Stepwise substitutions in a 92-residue minibinder against the tyrosine-protein phosphatase domain of mouse serine/threonine/tyrosine-interacting-like protein 2

An arginine, paired with a second arginine beside it on the same helix, is the most distinctive feature of this site on serine/threonine/tyrosine-interacting-like protein 2, the target. Around the pair lie hydrophobic side chains, a short loop with a tyrosine and a proline, and another helix carrying more basic residues. All structures and outcomes below are computed, not measured, so experiments could show different effects on binding.

Target domain: NEVDEVWPNVFIAEKSVAVNKGRLKRLGITHILNAAHGTGVYTGSEFYTGLEIQYLGVEVDDFPEVDISQHFRKAAEFLDEALLTYRGKVLVSSEMGISRSAVLVVAYLMIFHSMAILEALMTVRRKRAIYPNDGFLKQLRELNEKLME
Starting binder: DIEELDKLVDEIIEEAEGLGAEVFEFVLQLAFEAAKEAVKNPDDPEKQEEALDILEWLSKTSNKVKDNPKVRELLKEFMELVKEIVERLRRR

This is the structural model for those sequences.
């Protein structure tokens, strides 16, 4: 699917959904986390003017050597605030919706819902067949070790 | 059967040592843990589906180790045993 609800009010989607304003309105999206800001999904807060959507852009490429972990805390906080404070719906997008966006959602589940890496990965995979790149998986393992300390 | 999976995991990791297969080894350990969870929760079909789902991911991460014939055979045995365990749980 081009978009899946992987956690209550959290959607992972490919870019075709993120750029489709009508679809975003029908889904009731209030927040967008663009995990490919400037690196595959070419939007920004100005693209969504008039839709009352809060926007966070994360500028990362989908390569194993890229440090996505520097963005884990801020992305997770954006998701948590959107869900708890705003009682909203969050779309997390990347070009294909399988690696960058998936990793940020998995990190959110680990940080704010105290899931170990296996539980978080499988929670998302039950709803969407995700395939984070090898380096991002290593970075999730590193996060898991830090959280278990 | 969980004991046999544990032995297979150990053997696969030993044979993959030095092949730069850290992600493969991690996904293998996840597959083992998912199989254990399915056995611990025999009435939970989600745990059974999780165990099978990780096998697909494990297969996709095996490219660095597939050229080693011993790893390939041990992995085949591991995957077949997980599938057999899930089949038995589903027939209960």
């Amino acid at each position: 699917n081009e978009v899946d609800e992987v956690w209550p009010n959290v959607f992972i989607a490919e870019k075709s959904v993120a750029v489709n304003k009508g679809r975003l309105k029908r889904l009731g999206i209030t927040h967008i986390l663009n995990a490919a800001h400037g690196t595959g999904v070419y939007t920004g807060s100005e693209f969504y003017t008039g839709l009352e959507i809060q926007y966070l852009g994360v500028e990362v490429d989908d390569f194993p050597e890229v440090d996505i972990s520097q963005h884990f805390r801020k992305a997770a906080e954006f998701l948590d605030e959107a869900l708890l404070t705003y009682r909203g719906k969050v779309l997390v997008s990347s070009e294909m919706g399988i690696s960058r966006s998936a990793v940020l959602v998995v990190a959110y589940l680990m940080i704010f819902h105290s899931m170990a890496i296996l539980e978080a990965l499988m929670t998302v995979r039950r709803k969407r067949a995700i395939y984070p790149n090898d380096g991002f998986l290593k970075q999730l393992r590193e996060l898991n070790e830090k959280l278990m300390e | 059967d969980i004991e046999e999976l544990d032995k297979l995991v150990d053997e696969i990791i030993e044979e993959a040592e030095g092949l730069g297969a850290e992600v493969f080894e991690f996904v293998l350990q996840l597959a083992f843990e998912a199989a254990k969870e399915a056995v611990k929760n025999p009435d939970d079909p989600e745990k059974q589906e999780e165990a099978l789902d990780i096998l697909e991911w494990l297969s996709k991460t095996s490219n660095k180790v597939k050229d080693n014939p011993k790893v390939r055979e041990l992995l085949k045995e591991f995957m077949e045993l997980v599938k057999e365990i899930v089949e038995r749980l589903r027939r209960r």

The two arginines are target Arg125 and Arg126. In the starting model, the binder meets the site with its second and third helices. On helix 3, binder Glu50 forms a salt bridge with Arg126, Asp53 forms one with Arg125, Ile54 lies against target Met122, and Trp57 covers Arg125, Tyr131, Pro132 and Leu137. On helix 2, binder Val23 meets target Asp134 and Lys138, Phe26 meets Ile117 and Arg141, and Leu30 meets Leu118. Each candidate below is built from the best design so far and compared with it.

1. The first candidate carries Glu50Tyr, in the middle of binder helix 3, and ranks worse than the starting design, which remains the best design so far. Glu50 both lies against target Arg126 and pairs with its charge. With tyrosine, the model no longer places the binder confidently, so no new contacts can be read. A likely reason is that tyrosine has no negative charge to offer the arginine.

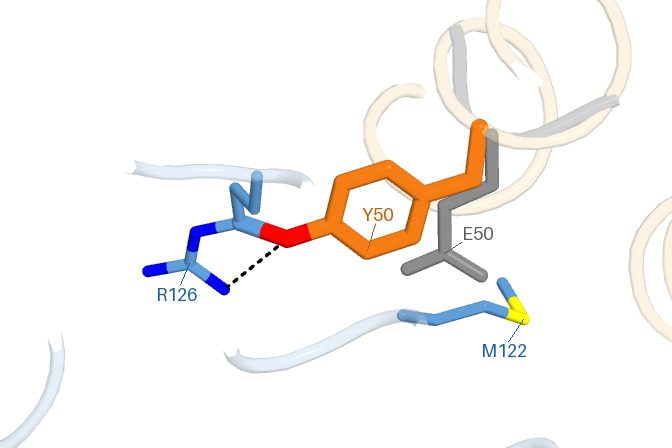
Glu50Tyr on the binder, shown with target Met122 and Arg126; the old side chain is gray, the new one orange and the target's residues blue. Here and below, any dashes link polar atoms that lie close in one sampled model; the text counts only contacts that most of the models share.

2. Glu46Asp, one helical turn before position 50, ranks about the same as the best design so far and is not carried forward. Glu46 only grazes target Arg126 in this model, and the shorter aspartate does likewise. Elsewhere, binder Glu33 comes to rest against target Leu118. The substitution keeps the negative charge, which probably explains why so little changes.

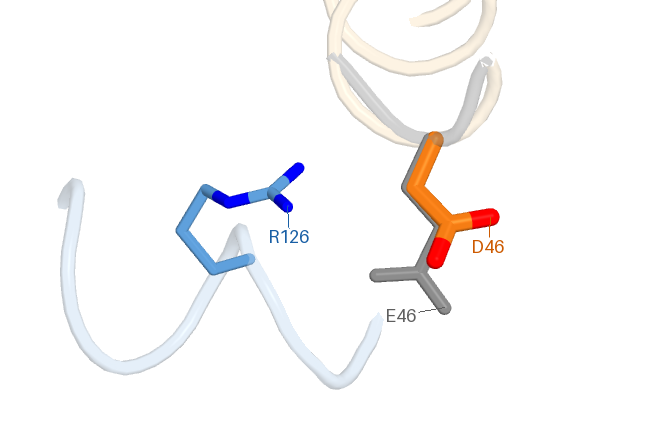
Glu46Asp beside target Arg126, with the old binder laid onto the new pose.

3. Lys60Arg, toward the far end of the helix 3 contact surface, also ranks level with the best design so far, which stays in place. Both the lysine and the arginine make only marginal contact with target Tyr131. Swapping one long, positively charged side chain for another seems to leave this edge of the interface as it was.

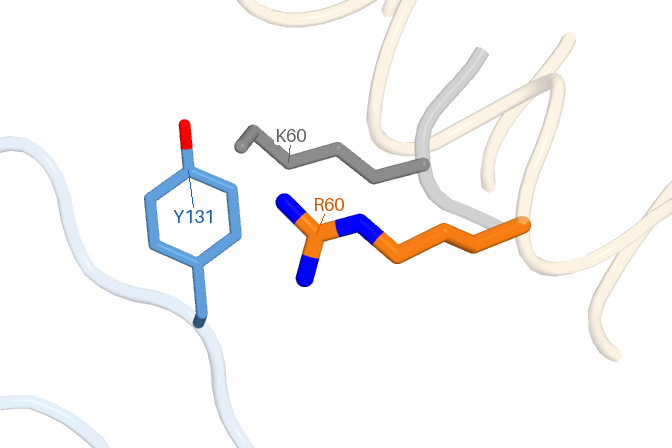
Lys60Arg on the binder, near target Tyr131.

4. Asp53Met, on helix 3 opposite the first arginine of the pair, ranks far worse, and the best design so far is unchanged. Asp53 forms a salt bridge with target Arg125. Methionine cannot form one, and the model gives no reliable placement for this candidate. Loss of the charge pairing is a plausible cause, though without a trustworthy pose it cannot be checked against new contacts.

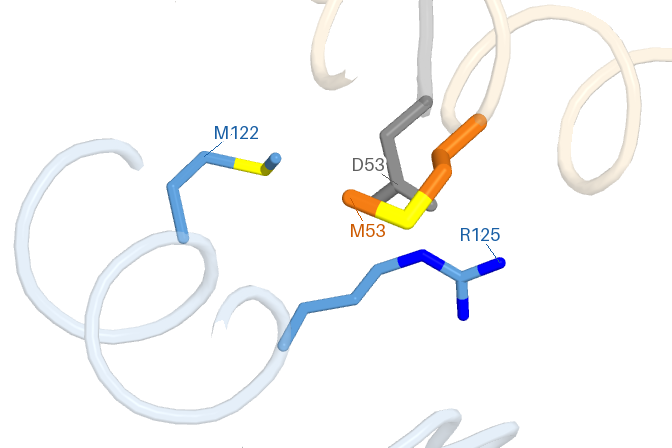
Asp53Met on the binder, with target Met122 and Arg125.

5. Trp57Tyr, on helix 3 where the binder meets the target's loop, ranks worse and is set aside. Trp57 spans target Arg125, Tyr131, Pro132 and Leu137, the broadest set of contacts made by any one binder residue in the starting model. Tyrosine is also aromatic but smaller, and the binder is no longer placed with confidence. The smaller ring probably covers too little of this surface.

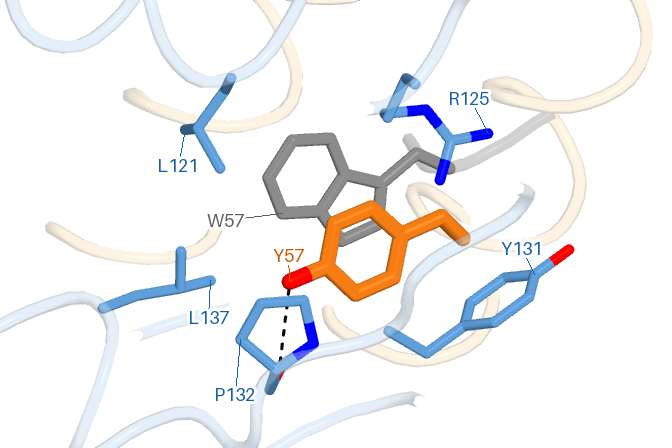
Trp57Tyr on the binder, with target Leu121, Arg125, Tyr131, Pro132 and Leu137.

6. Glu50Asp returns to the position of the first candidate, this time keeping the acid, and ranks better; it becomes the best design so far. The salt bridge with target Arg126 survives. What changes is the neighboring contact: Glu50 lies along Arg126, whereas Asp50 rests against target Met122. The shorter acid may fit better here while still answering the arginine's charge.

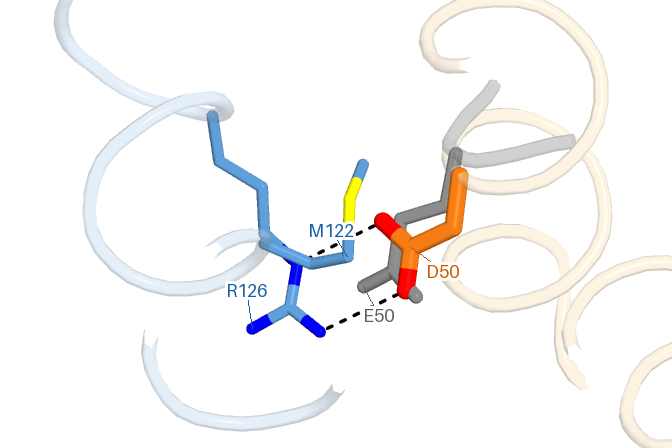
Glu50Asp on the binder, with target Met122 and Arg126.

7. Glu22Trp, near the start of the helix 2 contact surface, ranks about the same as the best design so far and is not kept. Glu22 has no steady contact with the target in this model. Tryptophan gains a good deal of contact, lying against target Asp134, Leu137, Lys138 and Arg141, yet the ranking does not move. One possible reading is that the new contact is offset by the loss of a negative charge near two basic residues.

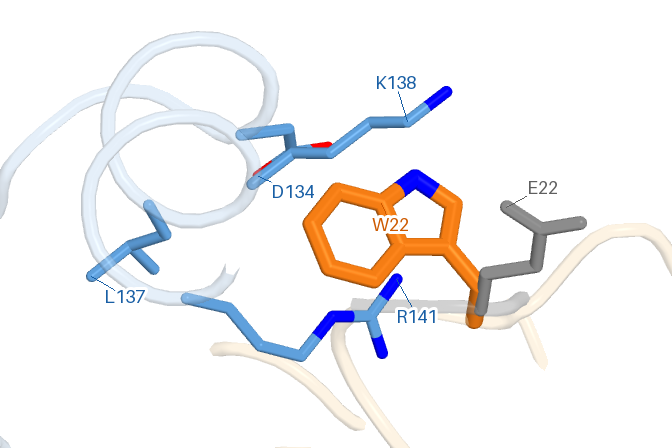
Glu22Trp on the binder, with target Asp134, Leu137, Lys138 and Arg141.

8. Ile54Met, on helix 3 facing the hydrophobic part of the site, ranks far better and becomes the best design so far. Both side chains rest against target Met122, while the neighboring binder Asp53 gives up its own contact with that residue. Methionine is longer and more flexible than isoleucine, which may suit a methionine partner, but the listed contacts do not account for so large a gain.

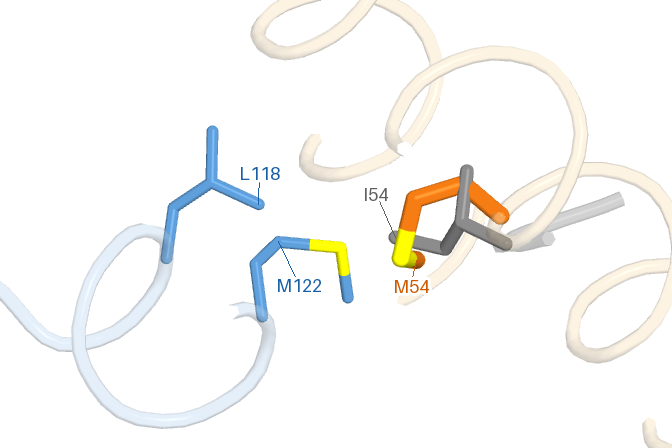
Ile54Met on the binder, with target Leu118 and Met122.

9. Trp57Asp ranks far worse, leaving the best design so far as it was. In that design Trp57 reaches target Leu121 as well as Arg125, Tyr131, Pro132 and Leu137. Aspartate leaves the binder without a confident placement. A small charged side chain could in principle attract Arg125, but it cannot replace the wide hydrophobic cover of tryptophan, which is the probable reason for the drop.

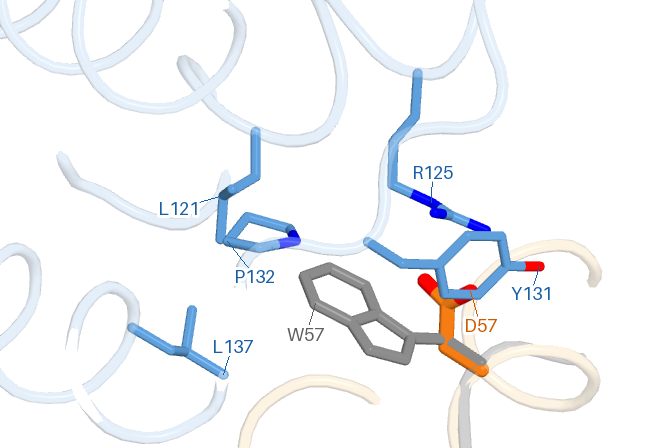
Trp57Asp laid onto the earlier design's pose, with target Leu121, Arg125, Tyr131, Pro132 and Leu137.

10. Glu46Trp ranks far worse and is not carried forward. By this stage Glu46 lies against target Arg126 and forms a salt bridge with it. The tryptophan side chain keeps contact with Arg126 and hydrogen-bonds to its backbone, but the salt bridge is gone and the whole pose shifts. Binder Phe26 and Leu30 gain target Leu121, and Asp50 gains a salt bridge with Arg125 but leaves Met122; binder Ala34 also leaves Leu118. Binder Lys47 no longer sits close to the like charge of Arg126. These gains evidently do not compensate, and losing the acid at position 46 is a likely part of the cost.

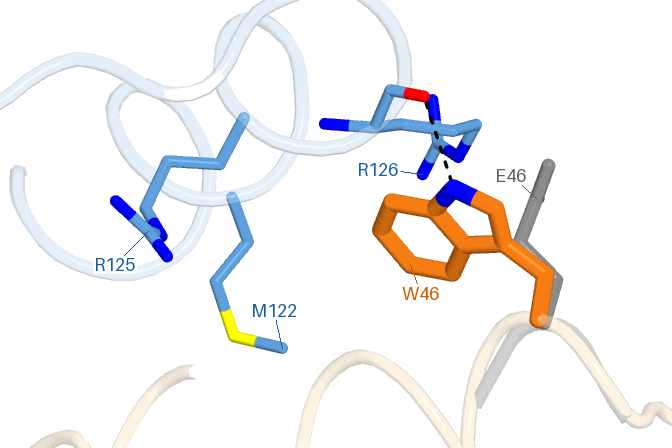
Glu46Trp with target Met122, Arg125 and Arg126, the old binder laid onto the new pose.

11. Glu56Tyr, on helix 3 next to Trp57, ranks worse, so the best design so far stands. Either side chain touches target Tyr131 only lightly. Elsewhere contacts are even gained, with binder Met54 reaching target Leu118 and Trp57 reaching Met122. The contacts therefore do not explain the result; removing a negative charge from a surface that faces arginines is one possible factor.

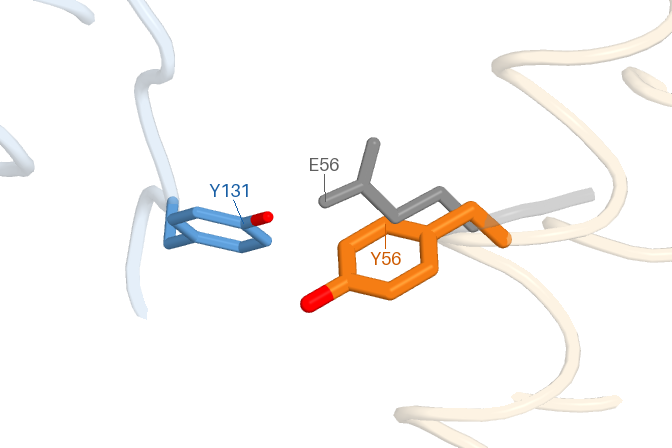
Glu56Tyr on the binder, near target Tyr131.

12. Asp50Met ranks far worse, and the best design so far keeps its aspartate. Asp50 touches target Met122 and forms a salt bridge with Arg126, although it also sits near the like charge of target Glu119. Methionine retains the contact with Met122 but not the salt bridge. Binder Glu46 also loses both its contact and its salt bridge with Arg126. The arginine is thus left without its acidic partners, which probably outweighs relief from Glu119.

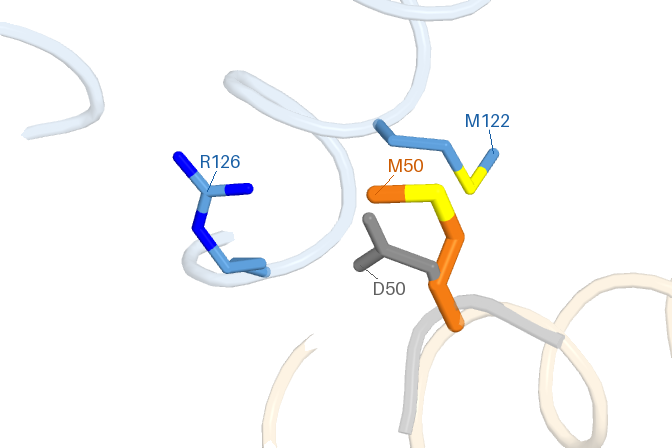
Asp50Met on the binder, with target Met122 and Arg126.

13. Glu37Asn, toward the end of helix 2 at the margin of the site, ranks better and becomes the best design so far. Glu37 makes no steady contact with the target, and Asn37 makes only a faint one with target Leu118, while binder Ala34 loses its contact with that same leucine. Such small changes do not explain the improvement. Removing a charge beside a hydrophobic residue may help, but this is tentative.

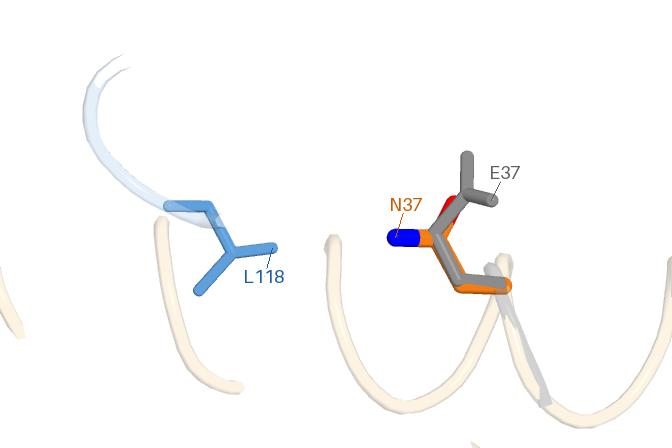
Glu37Asn on the binder, near target Leu118.

14. Phe26Ile, in the central part of the helix 2 surface, ranks worse and is dropped. Phe26 lies against target Ile117, Leu137 and Arg141. Isoleucine keeps Leu137 and Arg141 and adds Lys138, but loses Ile117, and binder Val23 loses Lys138. The smaller, non-aromatic side chain probably fills this part of the site less well.

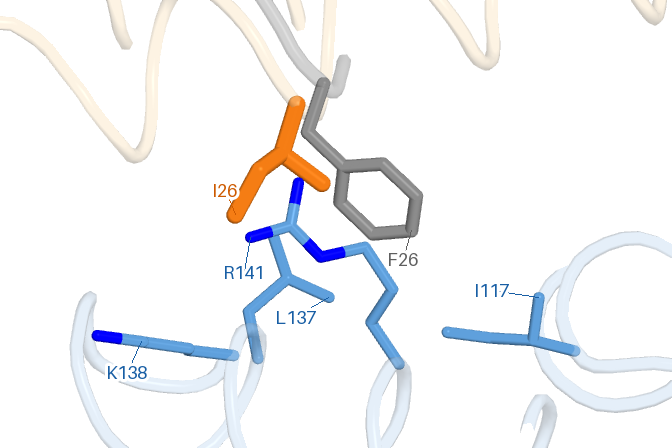
Phe26Ile on the binder, with target Ile117, Leu137, Lys138 and Arg141.

15. Asp53Val ranks better and becomes the best design so far. The salt bridge between Asp53 and target Arg125 disappears, and Val53 instead rests against Met122 and Arg125. Binder Glu56 now forms a salt bridge with Arg125, which may make up for the lost acid. Trp57 gains target Ile130 and gives up Arg125, while Val23 loses Lys138 and Phe26 loses Leu137. Methionine at this position fared far worse, but in an earlier background, so the two results cannot be compared directly.

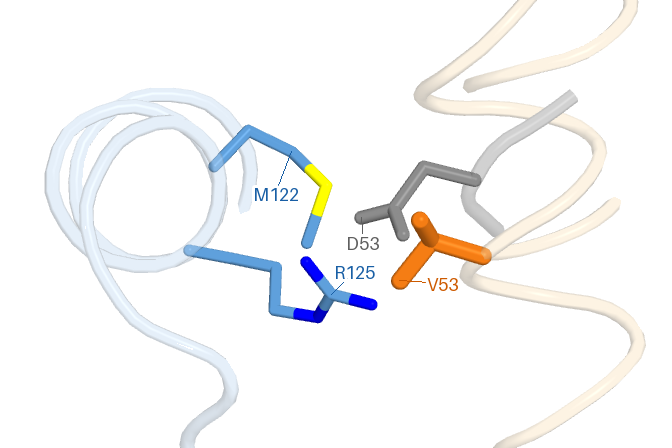
Asp53Val on the binder, with target Met122 and Arg125.

16. Ala34Phe, on the helix 2 face near target Leu118, ranks far worse, and the best design so far is retained. Ala34 makes only slight contact with Leu118. With phenylalanine the model no longer settles on a confident placement. The most probable reason is size: a large aromatic ring may not fit where a very small side chain sat.

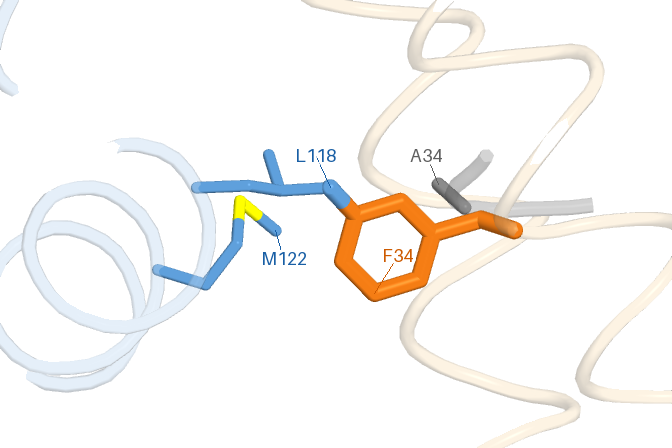
Ala34Phe on the binder, with target Leu118 and Met122.

17. Glu22Asp ranks about the same as the best design so far and is not adopted. In the current model Glu22 forms salt bridges with target Lys138 and Arg141, and aspartate forms the same two. With charge and partners both preserved, an unchanged ranking is unsurprising.

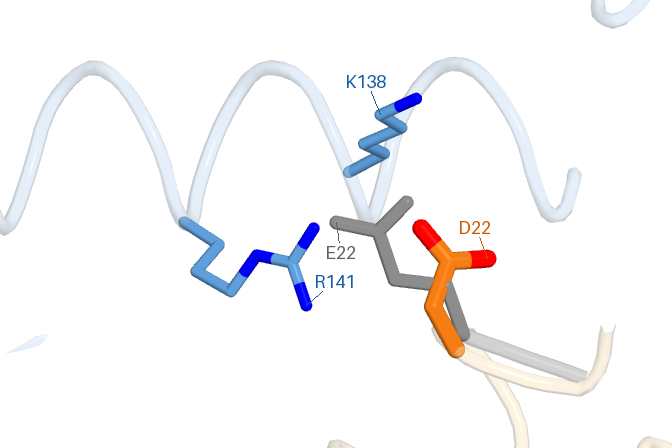
Glu22Asp on the binder, with target Lys138 and Arg141.

The overall best design is therefore the one carrying Glu37Asn + Glu50Asp + Asp53Val + Ile54Met. It ranks far better than the starting design, and its modelled interface is confident.

Final binder: DIEELDKLVDEIIEEAEGLGAEVFEFVLQLAFEAAKNAVKNPDDPEKQEDALVMLEWLSKTSNKVKDNPKVRELLKEFMELVKEIVERLRRR

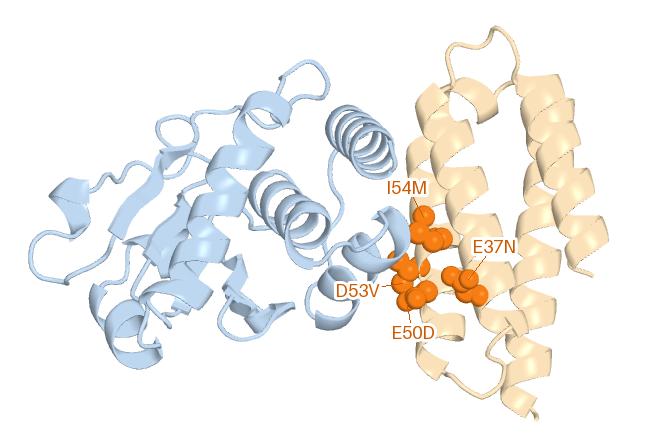
The whole final complex, with the target in pale blue, the binder in pale orange and the side chains that differ from the start as orange spheres.

Taken together, the predictions favor a binder that answers target Arg126 with acids. At binder position 50, aspartate ranks above glutamate, while tyrosine and methionine each rank below the acid they replace. At position 46, glutamate and aspartate are equivalent and tryptophan is strongly disfavored. Target Arg125 also appears to want an acid nearby, but its position is less fixed: valine is favored at 53 in the model where Glu56 takes over the salt bridge, and tyrosine at 56 is disfavored even before that.

The hydrophobic side of the site calls for shape as well as greasiness. Tryptophan at 57, set against Leu121, Ile130, Tyr131 and Pro132, is favored over both tyrosine and aspartate. Methionine at 54 is favored over isoleucine beside Met122, and phenylalanine at 26 over isoleucine beside Ile117 and Arg141. Position 34 should stay small. Leu30, against Leu118, and Val23, against Asp134, belong to the final interface but were never varied.

The edges are more tolerant. Position 22 accepts either acid, which can pair with Lys138 and Arg141, and tryptophan there brought no gain in an earlier background. Lysine and arginine are interchangeable at 60, near Tyr131, and asparagine is favored over glutamate at 37 for reasons the contacts leave open. The main things to avoid are removing the acids that face Arg126, shrinking the aromatic residues at 26 and 57, and forcing a bulky ring into position 34. Binder Lys47, which sits close to the like charge of Arg126, remains an untested weak point.